Our target was the DUF4298 domain-containing protein from Pasteurellaceae.

Target sequence: MQQKIQQAQDNYGRLLELQKKLAESLKDWQEAAKLAKELETFYQQPEWIELHDNSEKYTFDTKGNYSVLSEDAIWNALWEQKELAGEVADIAINILRNK

Starting minibinder: MSVKEIRARAEEEMERIAAIIVRAMAEAGEPLDIPEIKRRMEPIVAEVGETEPDVAAIMLEEPFAIHVALKARRKYRESQ

Predicted structure:
């Protein structure tokens, strides 16, 4: 009996903690959406292929990431954003439908 | 279709299209430009759209055409 009450108390505390983190992450979602749109615009320029082909002529700080002029970097990031959004939408819909 | 399933199908079609474009580049002796690649994709996009409208929608987006071009150009250079 007391052990069930303690577990409920711990679960409640954990839920409150997670809810705070989820609410704070909404700003990150909005920023990520903006960045993905900017990268998409950059990537879909006809000139982008010339930048890719001549990438060794450019020097810039990748800060430990793949080069944005590489074949797959932006493509993969745009899809990762879509996939994460799909997963979040599915989870949210299930919560609202009590599934 | 889930987003992951749409991606997998779009990339599958992309590989098929890239092979067609590489052959066309080899016949021309030079890389094809984006407008020509888009023209060659049109019948395939239409065919895919008959049964997989979500996949065809992706195939109509500009980033798809750019990525097809990149893959075809790389494969063409590798074949030289």
């Amino acid at each position: 009996m007391q052990q069930k009450i303690q577990q409920a108390q711990d679960n409640y505390g954990r839920l409150l903690e997670l809810q705070k983190k989820l609410a704070e992450s909404l700003k990150d979602w909005q920023e990520a959406a903006k960045l993905a749109k900017e990268l998409e615009t950059f990537y879909q320029q006809p000139e982008w292929i010339e930048l890719h082909d001549n990438s060794e002529k450019y020097t810039f700080d990748t800060k430990g990431n793949y080069s944005v002029l590489s074949e797959d970097a932006i493509w993969n990031a745009l899809w990762e954003q879509k996939e994460l959004a799909g997963e979040v939408a599915d989870i949210a819909i299930n919560i609202l439908r009590n599934k | 279709m889930s987003v992951k399933e749409i991606r997998a199908r779009a990339e599958e079609e992309m590989e098929r299209i890239a092979a067609i474009i590489v052959r066309a580049m080899a016949e021309a002796g030079e890389p094809l430009d984006i407008p020509e690649i888009k023209r060659r994709m049109e019948p395939i996009v239409a065919e895919v759209g008959e049964t997989e409208p979500d996949v065809a929608a992706i195939m109509l987006e500009e980033p798809f055409a750019i990525h097809v071009a990149l893959k075809a150009r790389r494969k063409y250079r590798e074949s030289q």

Every structure and every effect on binding I describe came from computation, not from measurement.

## Step 1: Positions 24, 63 and 66

We began with p.Ala24Glu + p.Pro63Gly + p.Ile66Gln, and the calculation was essentially indifferent. Binder position 24 made no lasting contact either way. In helix 4, Pro63 had rested against target Glu40 and Tyr43, whereas glycine only grazed the surface. Gln66 gave up isoleucine's contact with target Gln44 but hydrogen-bonded to the Tyr43 backbone. Gains and losses may have cancelled, and the starting sequence remained the working design.

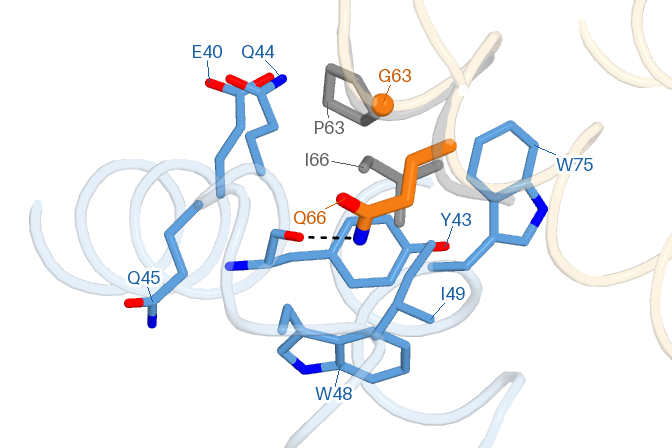
Here are p.Pro63Gly + p.Ile66Gln near target Glu40, Tyr43 and Gln44, with old side chains gray, new ones orange and target residues blue. Throughout, dashed lines are the polar contacts of just the one model drawn; the text goes by what most predictions agree on, which may be fewer bonds.

## Step 2: Positions 62 and 70

Next came p.Glu62Leu + p.Leu70Trp, which was strongly disfavored. In binder helix 4, Glu62 had touched target Gln44, and Leu70 had nestled among target Trp48, His52 and Glu71. The variant could not be placed reliably on the target. Perhaps tryptophan was too bulky, though either change could have been responsible.

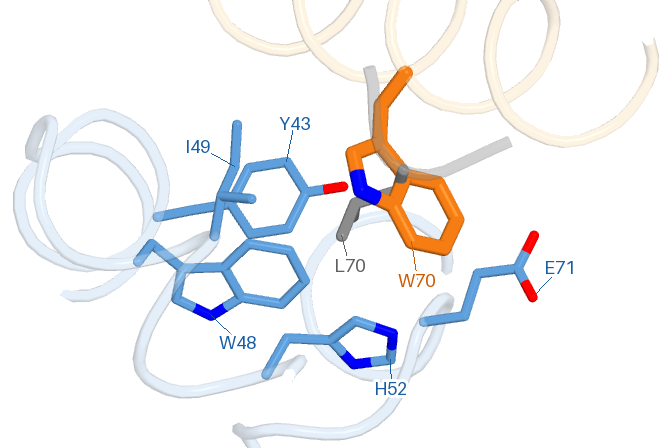
This is p.Leu70Trp beside target Trp48, His52 and Glu71.

## Step 3: Positions 64 and 70

The pair p.Phe64Leu + p.Leu70Trp was also heavily disfavored, and gave no dependable model of the complex. Binder Phe64, in helix 4, had only brushed target Trp75. You might suspect the tryptophan common to both steps, but it had not been tested alone.

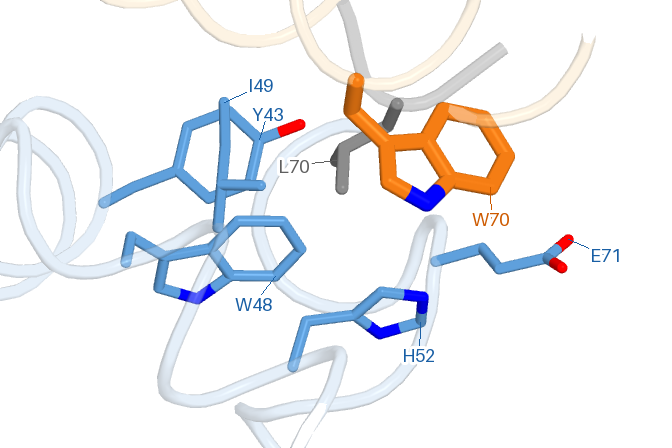
We see p.Leu70Trp among target Tyr43, Trp48, Ile49 and His52.

## Step 4: Positions 14 and 67

With p.Met14Lys + p.His67Gln, we got a variant the calculation favored. Binder Gln67 kept histidine's hydrogen bonds to target Tyr43 and Asp72, and added others to Trp75 and the Glu71 backbone. In helix 1, Lys14 made far less contact with target Trp75 than methionine had, while binder Pro63 and Phe64 settled against that ring. Although binder Arg77 lost its salt bridge to target Asp53, both changes entered the working design.

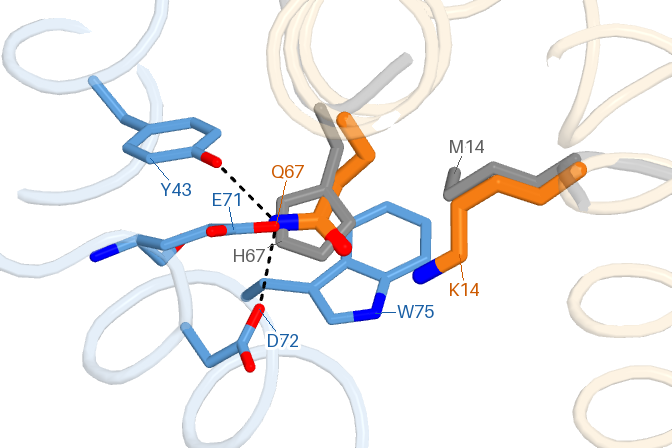
These are p.Met14Lys + p.His67Gln with target Tyr43, Glu71, Asp72 and Trp75.

## Step 5: Position 67

The reversal p.Gln67His was disfavored. Histidine still hydrogen-bonded to target Asp72, but lacked glutamine's bonds to Tyr43, Trp75 and the Glu71 backbone. Because binder Lys14 stayed put, this comparison isolated position 67. A flexible amide, able to donate and accept hydrogen bonds, probably reached those partners more easily than a rigid ring. Gln67 stayed.

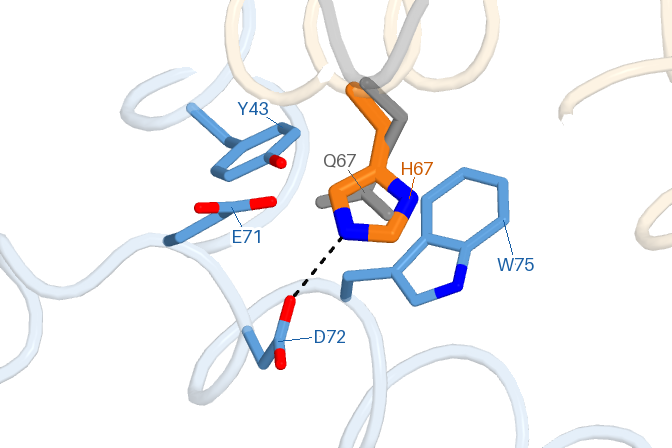
Here p.Gln67His appears with target Tyr43, Glu71, Asp72 and Trp75.

## Step 6: Positions 64 and 73

Then p.Phe64Ile + p.Arg73Gln was disfavored by a wide margin, leaving the binder's placement uncertain. In helix 4, Phe64 had leaned on target Trp75, and Arg73 had formed a salt bridge with target Asp53. An aromatic ring and a positive charge disappeared together, so I could not assign the cost to either.

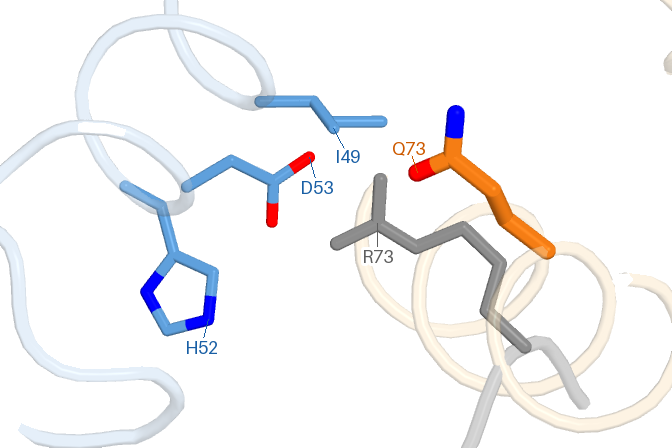
This view shows p.Arg73Gln near target Ile49, His52 and Asp53.

## Step 7: Position 7

The single change p.Arg7Glu was strongly disfavored by the calculation. From helix 1, arginine had hydrogen-bonded to target Asn76, lain against Trp79 and paired with Glu83. No trustworthy arrangement emerged for the variant, but the reversed charge plausibly turned attraction to Glu83 into repulsion.

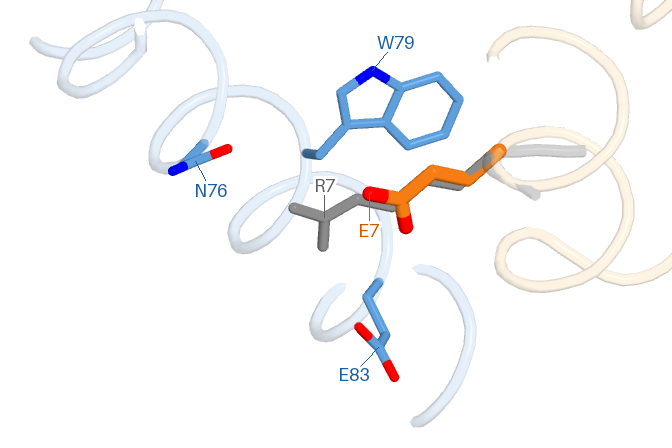
Here is p.Arg7Glu with target Asn76, Trp79 and Glu83.

## Step 8: Positions 64 and 70

Combining p.Phe64Leu + p.Leu70Ile gave a sharply disfavored variant with no reliable docked structure. Binder Phe64 had contacted target Trp75, and binder Leu70 had met target Trp48 and Glu71. Notice that both replacements were hydrophobic, so greasiness alone apparently did not suffice. Shape seemed to matter at one position or both.

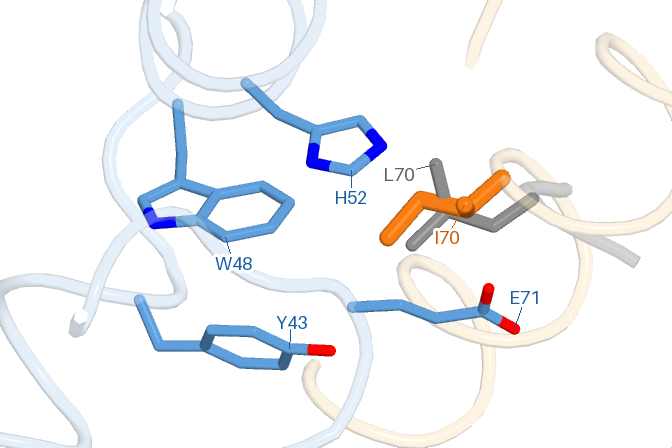
We see p.Leu70Ile alongside target Tyr43, Trp48, His52 and Glu71.

## Step 9: Positions 7, 63 and 66

The triple change p.Arg7Lys + p.Pro63Leu + p.Ile66Thr was heavily disfavored. Binder Pro63 had sat against target Tyr43 and Trp75, and binder Ile66 against target Tyr43, Gln44 and Trp48. Lysine kept the charge at position 7 but lacked arginine's broad hydrogen-bonding group. With the new geometry unresolved, the contacts could not identify a culprit.

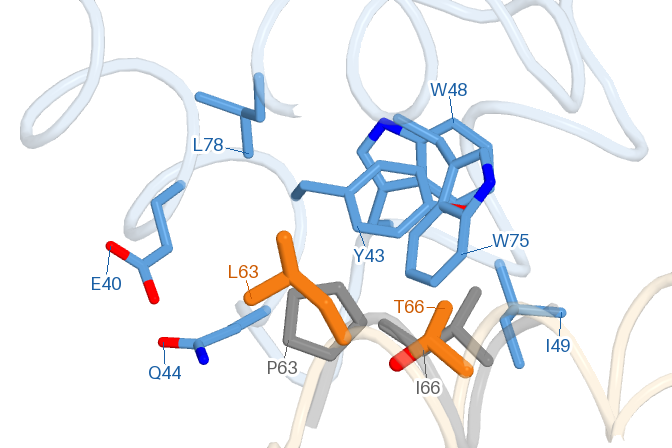
These are p.Pro63Leu + p.Ile66Thr near target Tyr43, Gln44, Trp48 and Trp75.

## Step 10: Positions 58 and 70

Given p.Ile58Glu + p.Leu70Arg, the calculation strongly disfavored the result and found no convincing fit. Ile58, in binder helix 3, had lain against target Trp79, much as binder Leu70 had against target Trp48. Putting charges into these hydrophobic contacts may have been costly, since charged groups resist losing their surrounding water.

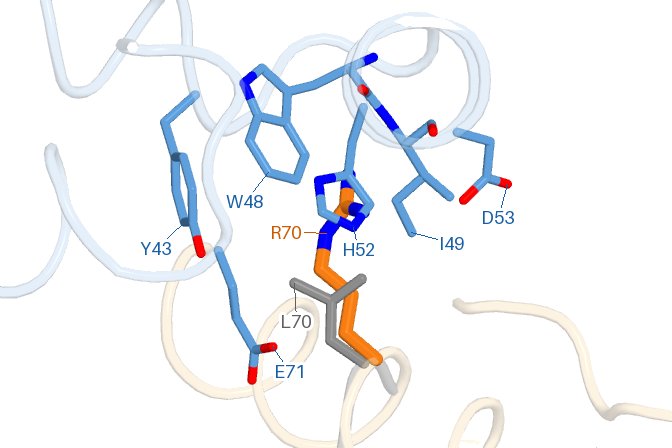
Here p.Leu70Arg is overlaid on the earlier design's pose, near target Trp48, His52, Asp53 and Glu71.

## Step 11: Positions 6 and 70

The pair p.Ile6Val + p.Leu70Ile was neither favored nor disfavored, so it was not kept. Position 6, in helix 1, touched target Trp79 with either residue. Ile70 added contacts with target Ile49 and His52, and binder Lys71 gained salt bridges, but binder Gln67 lost its hydrogen bond to target Trp75. Isoleucine's being tolerated here suggested that p.Phe64Leu had been the trouble in step 8.

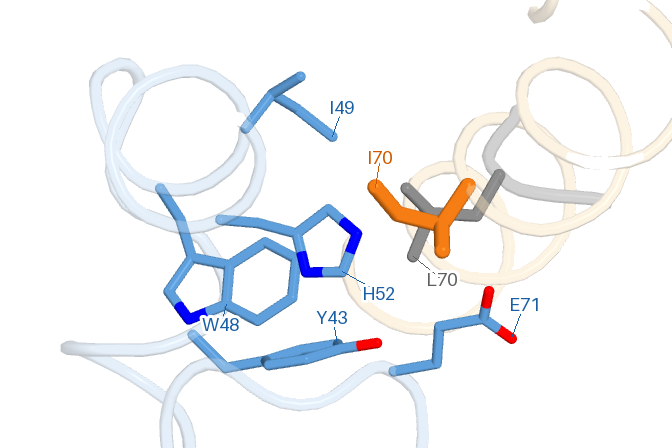
This is p.Leu70Ile among target Trp48, Ile49, His52 and Glu71.

## Step 12: Position 70

On its own, p.Leu70Val was favored and joined the working design. Valine retained leucine's contacts with target Trp48 and Glu71 and added Ile49 and His52. Next door, binder Lys71 formed salt bridges with target Glu71 and Asp72, though binder Gln67 lost its bond to target Trp75. A smaller side chain may have let helix 4 sit more snugly. Still, isoleucine had made much the same contacts, so they did not fully explain the gain.

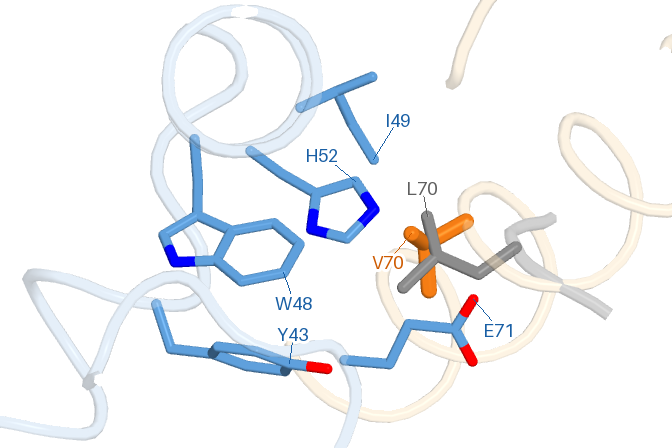
We see p.Leu70Val with target Trp48, Ile49, His52 and Glu71.

## Step 13: Positions 3, 61 and 63

Next, p.Val3Leu + p.Glu61Tyr + p.Pro63Trp was greatly disfavored, with no credible complex to inspect. Val3, in helix 1, had touched target Trp79, Lys82 and Glu83. The binder's loop residue Glu61 had paired with target Lys82 while lying near the like-charged Glu40, and binder Pro63 had fitted against target Glu40, Tyr43, Gln44 and Trp75. Every replacement was larger, so crowding was a possible cause, as was the missing salt bridge.

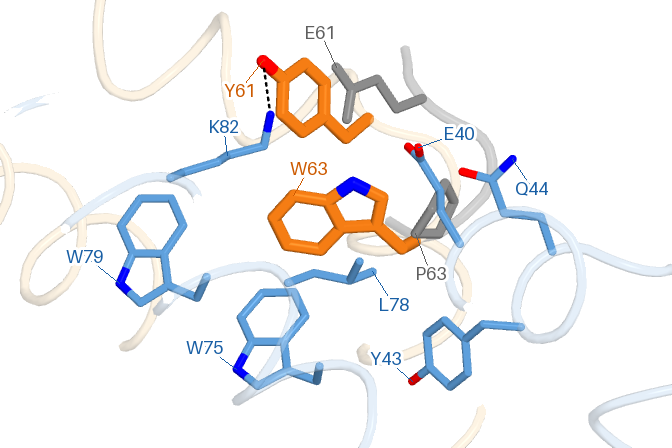
Here are p.Glu61Tyr + p.Pro63Trp beside target Glu40, Tyr43, Trp75 and Lys82.

## Step 14: Positions 18, 63 and 66

The set p.Ala18Val + p.Pro63Thr + p.Ile66Thr was favored by the calculation, and all three were carried forward. Position 18, in helix 1, had no persistent target contact before or after. Thr63 kept proline's contacts with target Tyr43 and Trp75 but let go of Glu40 and Gln44. Thr66 also left Gln44, stayed against Tyr43 and Trp48, and gained a hydrogen bond to the target's Tyr43 backbone. That bond may have helped, but no change was isolated.

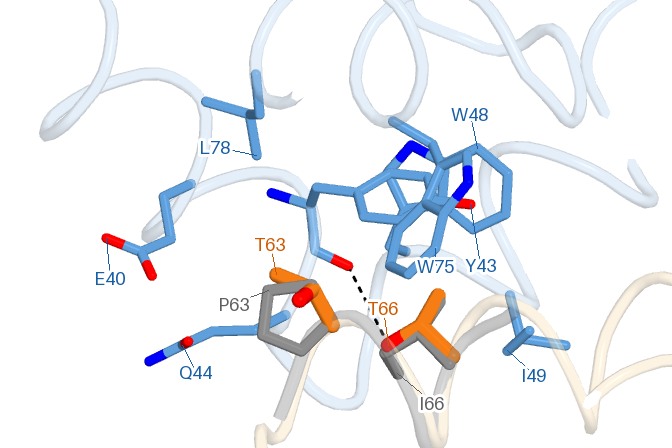
This view shows p.Pro63Thr + p.Ile66Thr with target Tyr43, Gln44, Trp48 and Trp75.

## Step 15: Position 7

The change p.Arg7Phe proved strongly disfavored. Phenylalanine lay against target Trp75 and Trp79, but could not replace arginine's hydrogen bond to Asn76 or its salt bridges, which by then reached both Glu80 and Glu83. Aromatic contact seemed a poor trade for that polar network.

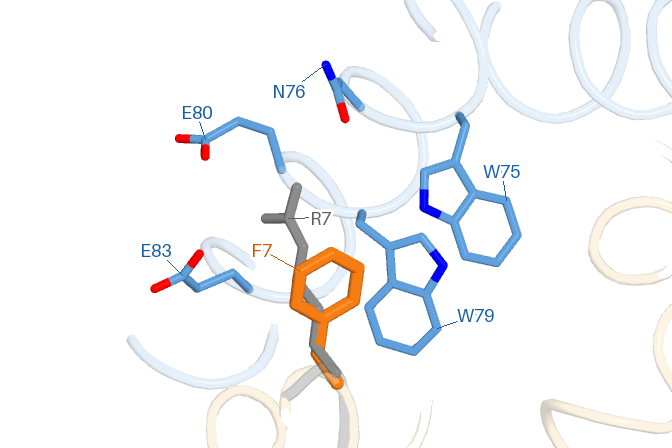
Here is p.Arg7Phe among target Trp75, Asn76, Trp79, Glu80 and Glu83.

## Step 16: Position 64

With p.Phe64Met, the design was heavily disfavored. Methionine still touched target Trp75, yet binder Val3, over in helix 1, lost its contacts with target Trp79, Lys82 and Glu83. The local contact did not explain the loss. Perhaps the phenyl ring braced the binder's helices, an idea consistent with the earlier leucine and isoleucine variants.

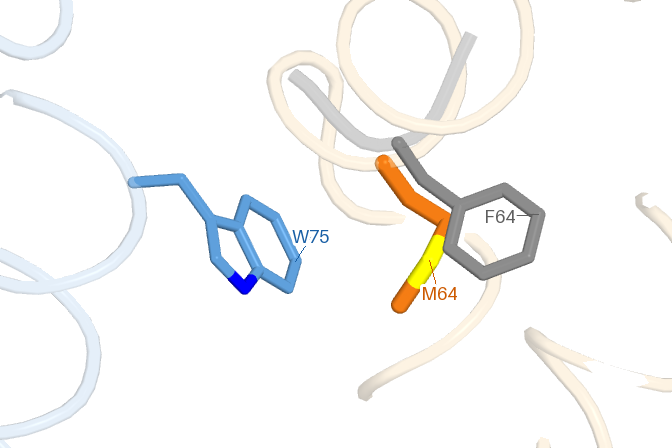
This is p.Phe64Met next to target Trp75.

## Step 17: Position 14

Another reversal, p.Lys14Met, was disfavored. Methionine pressed against target Trp75, which lysine had only skimmed, but binder Thr63 and Phe64 lost their hold on that ring. My reading was that methionine competed with helix 4 for the same tryptophan, so adding a contact cost others. Lys14 stayed.

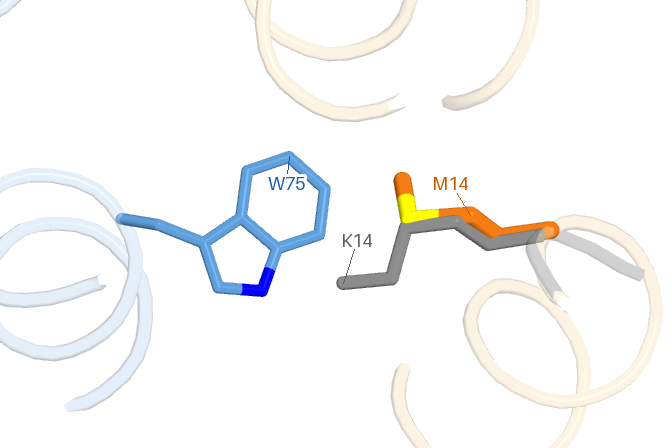
We see p.Lys14Met beside target Trp75.

## Step 18: Positions 7 and 77

The pair p.Arg7Lys + p.Arg77Leu was disfavored by the calculation. Lys7 kept the contact with target Trp79 and the salt bridge to Glu83, but missed Asn76 and Glu80. In helix 4, Leu77 gave up arginine's salt bridge to target Asp53, and binder Lys4 also lost its pairing with target Glu87. Either change could have contributed, and neither was kept.

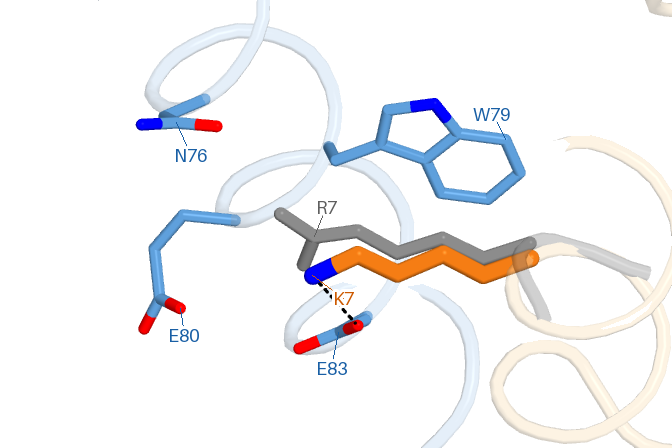
Here p.Arg7Lys appears with target Asn76, Trp79, Glu80 and Glu83.

## What the predictions favored

The best design overall came from step 14. It carried p.Met14Lys + p.Ala18Val + p.Pro63Thr + p.Ile66Thr + p.His67Gln + p.Leu70Val, was strongly favored over the start, and had a confidently predicted interface.

Final sequence: MSVKEIRARAEEEKERIVAIIVRAMAEAGEPLDIPEIKRRMEPIVAEVGETEPDVAAIMLEETFATQVAVKARRKYRESQ

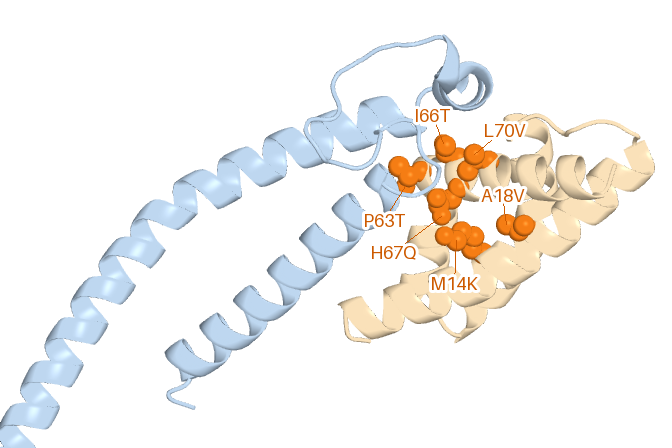
This is the whole final complex, with the target pale blue, the binder pale orange and side chains that differ from the start as orange spheres.

So what did this target want from a binder? On helix 1, the predictions favored arginine at position 7, where one side chain met target Asn76, Trp79, Glu80 and Glu83. They also preferred lysine to methionine at 14, apparently leaving target Trp75 available to helix 4.

On helix 4, they favored aromatic phenylalanine at 64, a hydrogen-bonding glutamine at 67, and a small hydrophobic valine at 70, facing target Trp48 and His52. Threonines at 63 and 66, beside target Tyr43, were favored as a package with Val18.

Around that core, the binder's hydrophobic Val3 and Ile58 covered target Trp79. Its positive Lys4, Lys71, Arg73, Arg74 and Arg77 paired with the target's acidic Glu87, Glu71, Asp72 and Asp53, although none of these outer positions was tested alone.

The clearest things to avoid, by these predictions, were glutamate or phenylalanine at binder position 7 and the loss of Phe64, followed by histidine at 67. Bulky or charged residues at 70, large ones at 63, and the removal of Arg73 or Arg77 also appeared only in disfavored designs, but always alongside other changes, so those warnings remained tentative.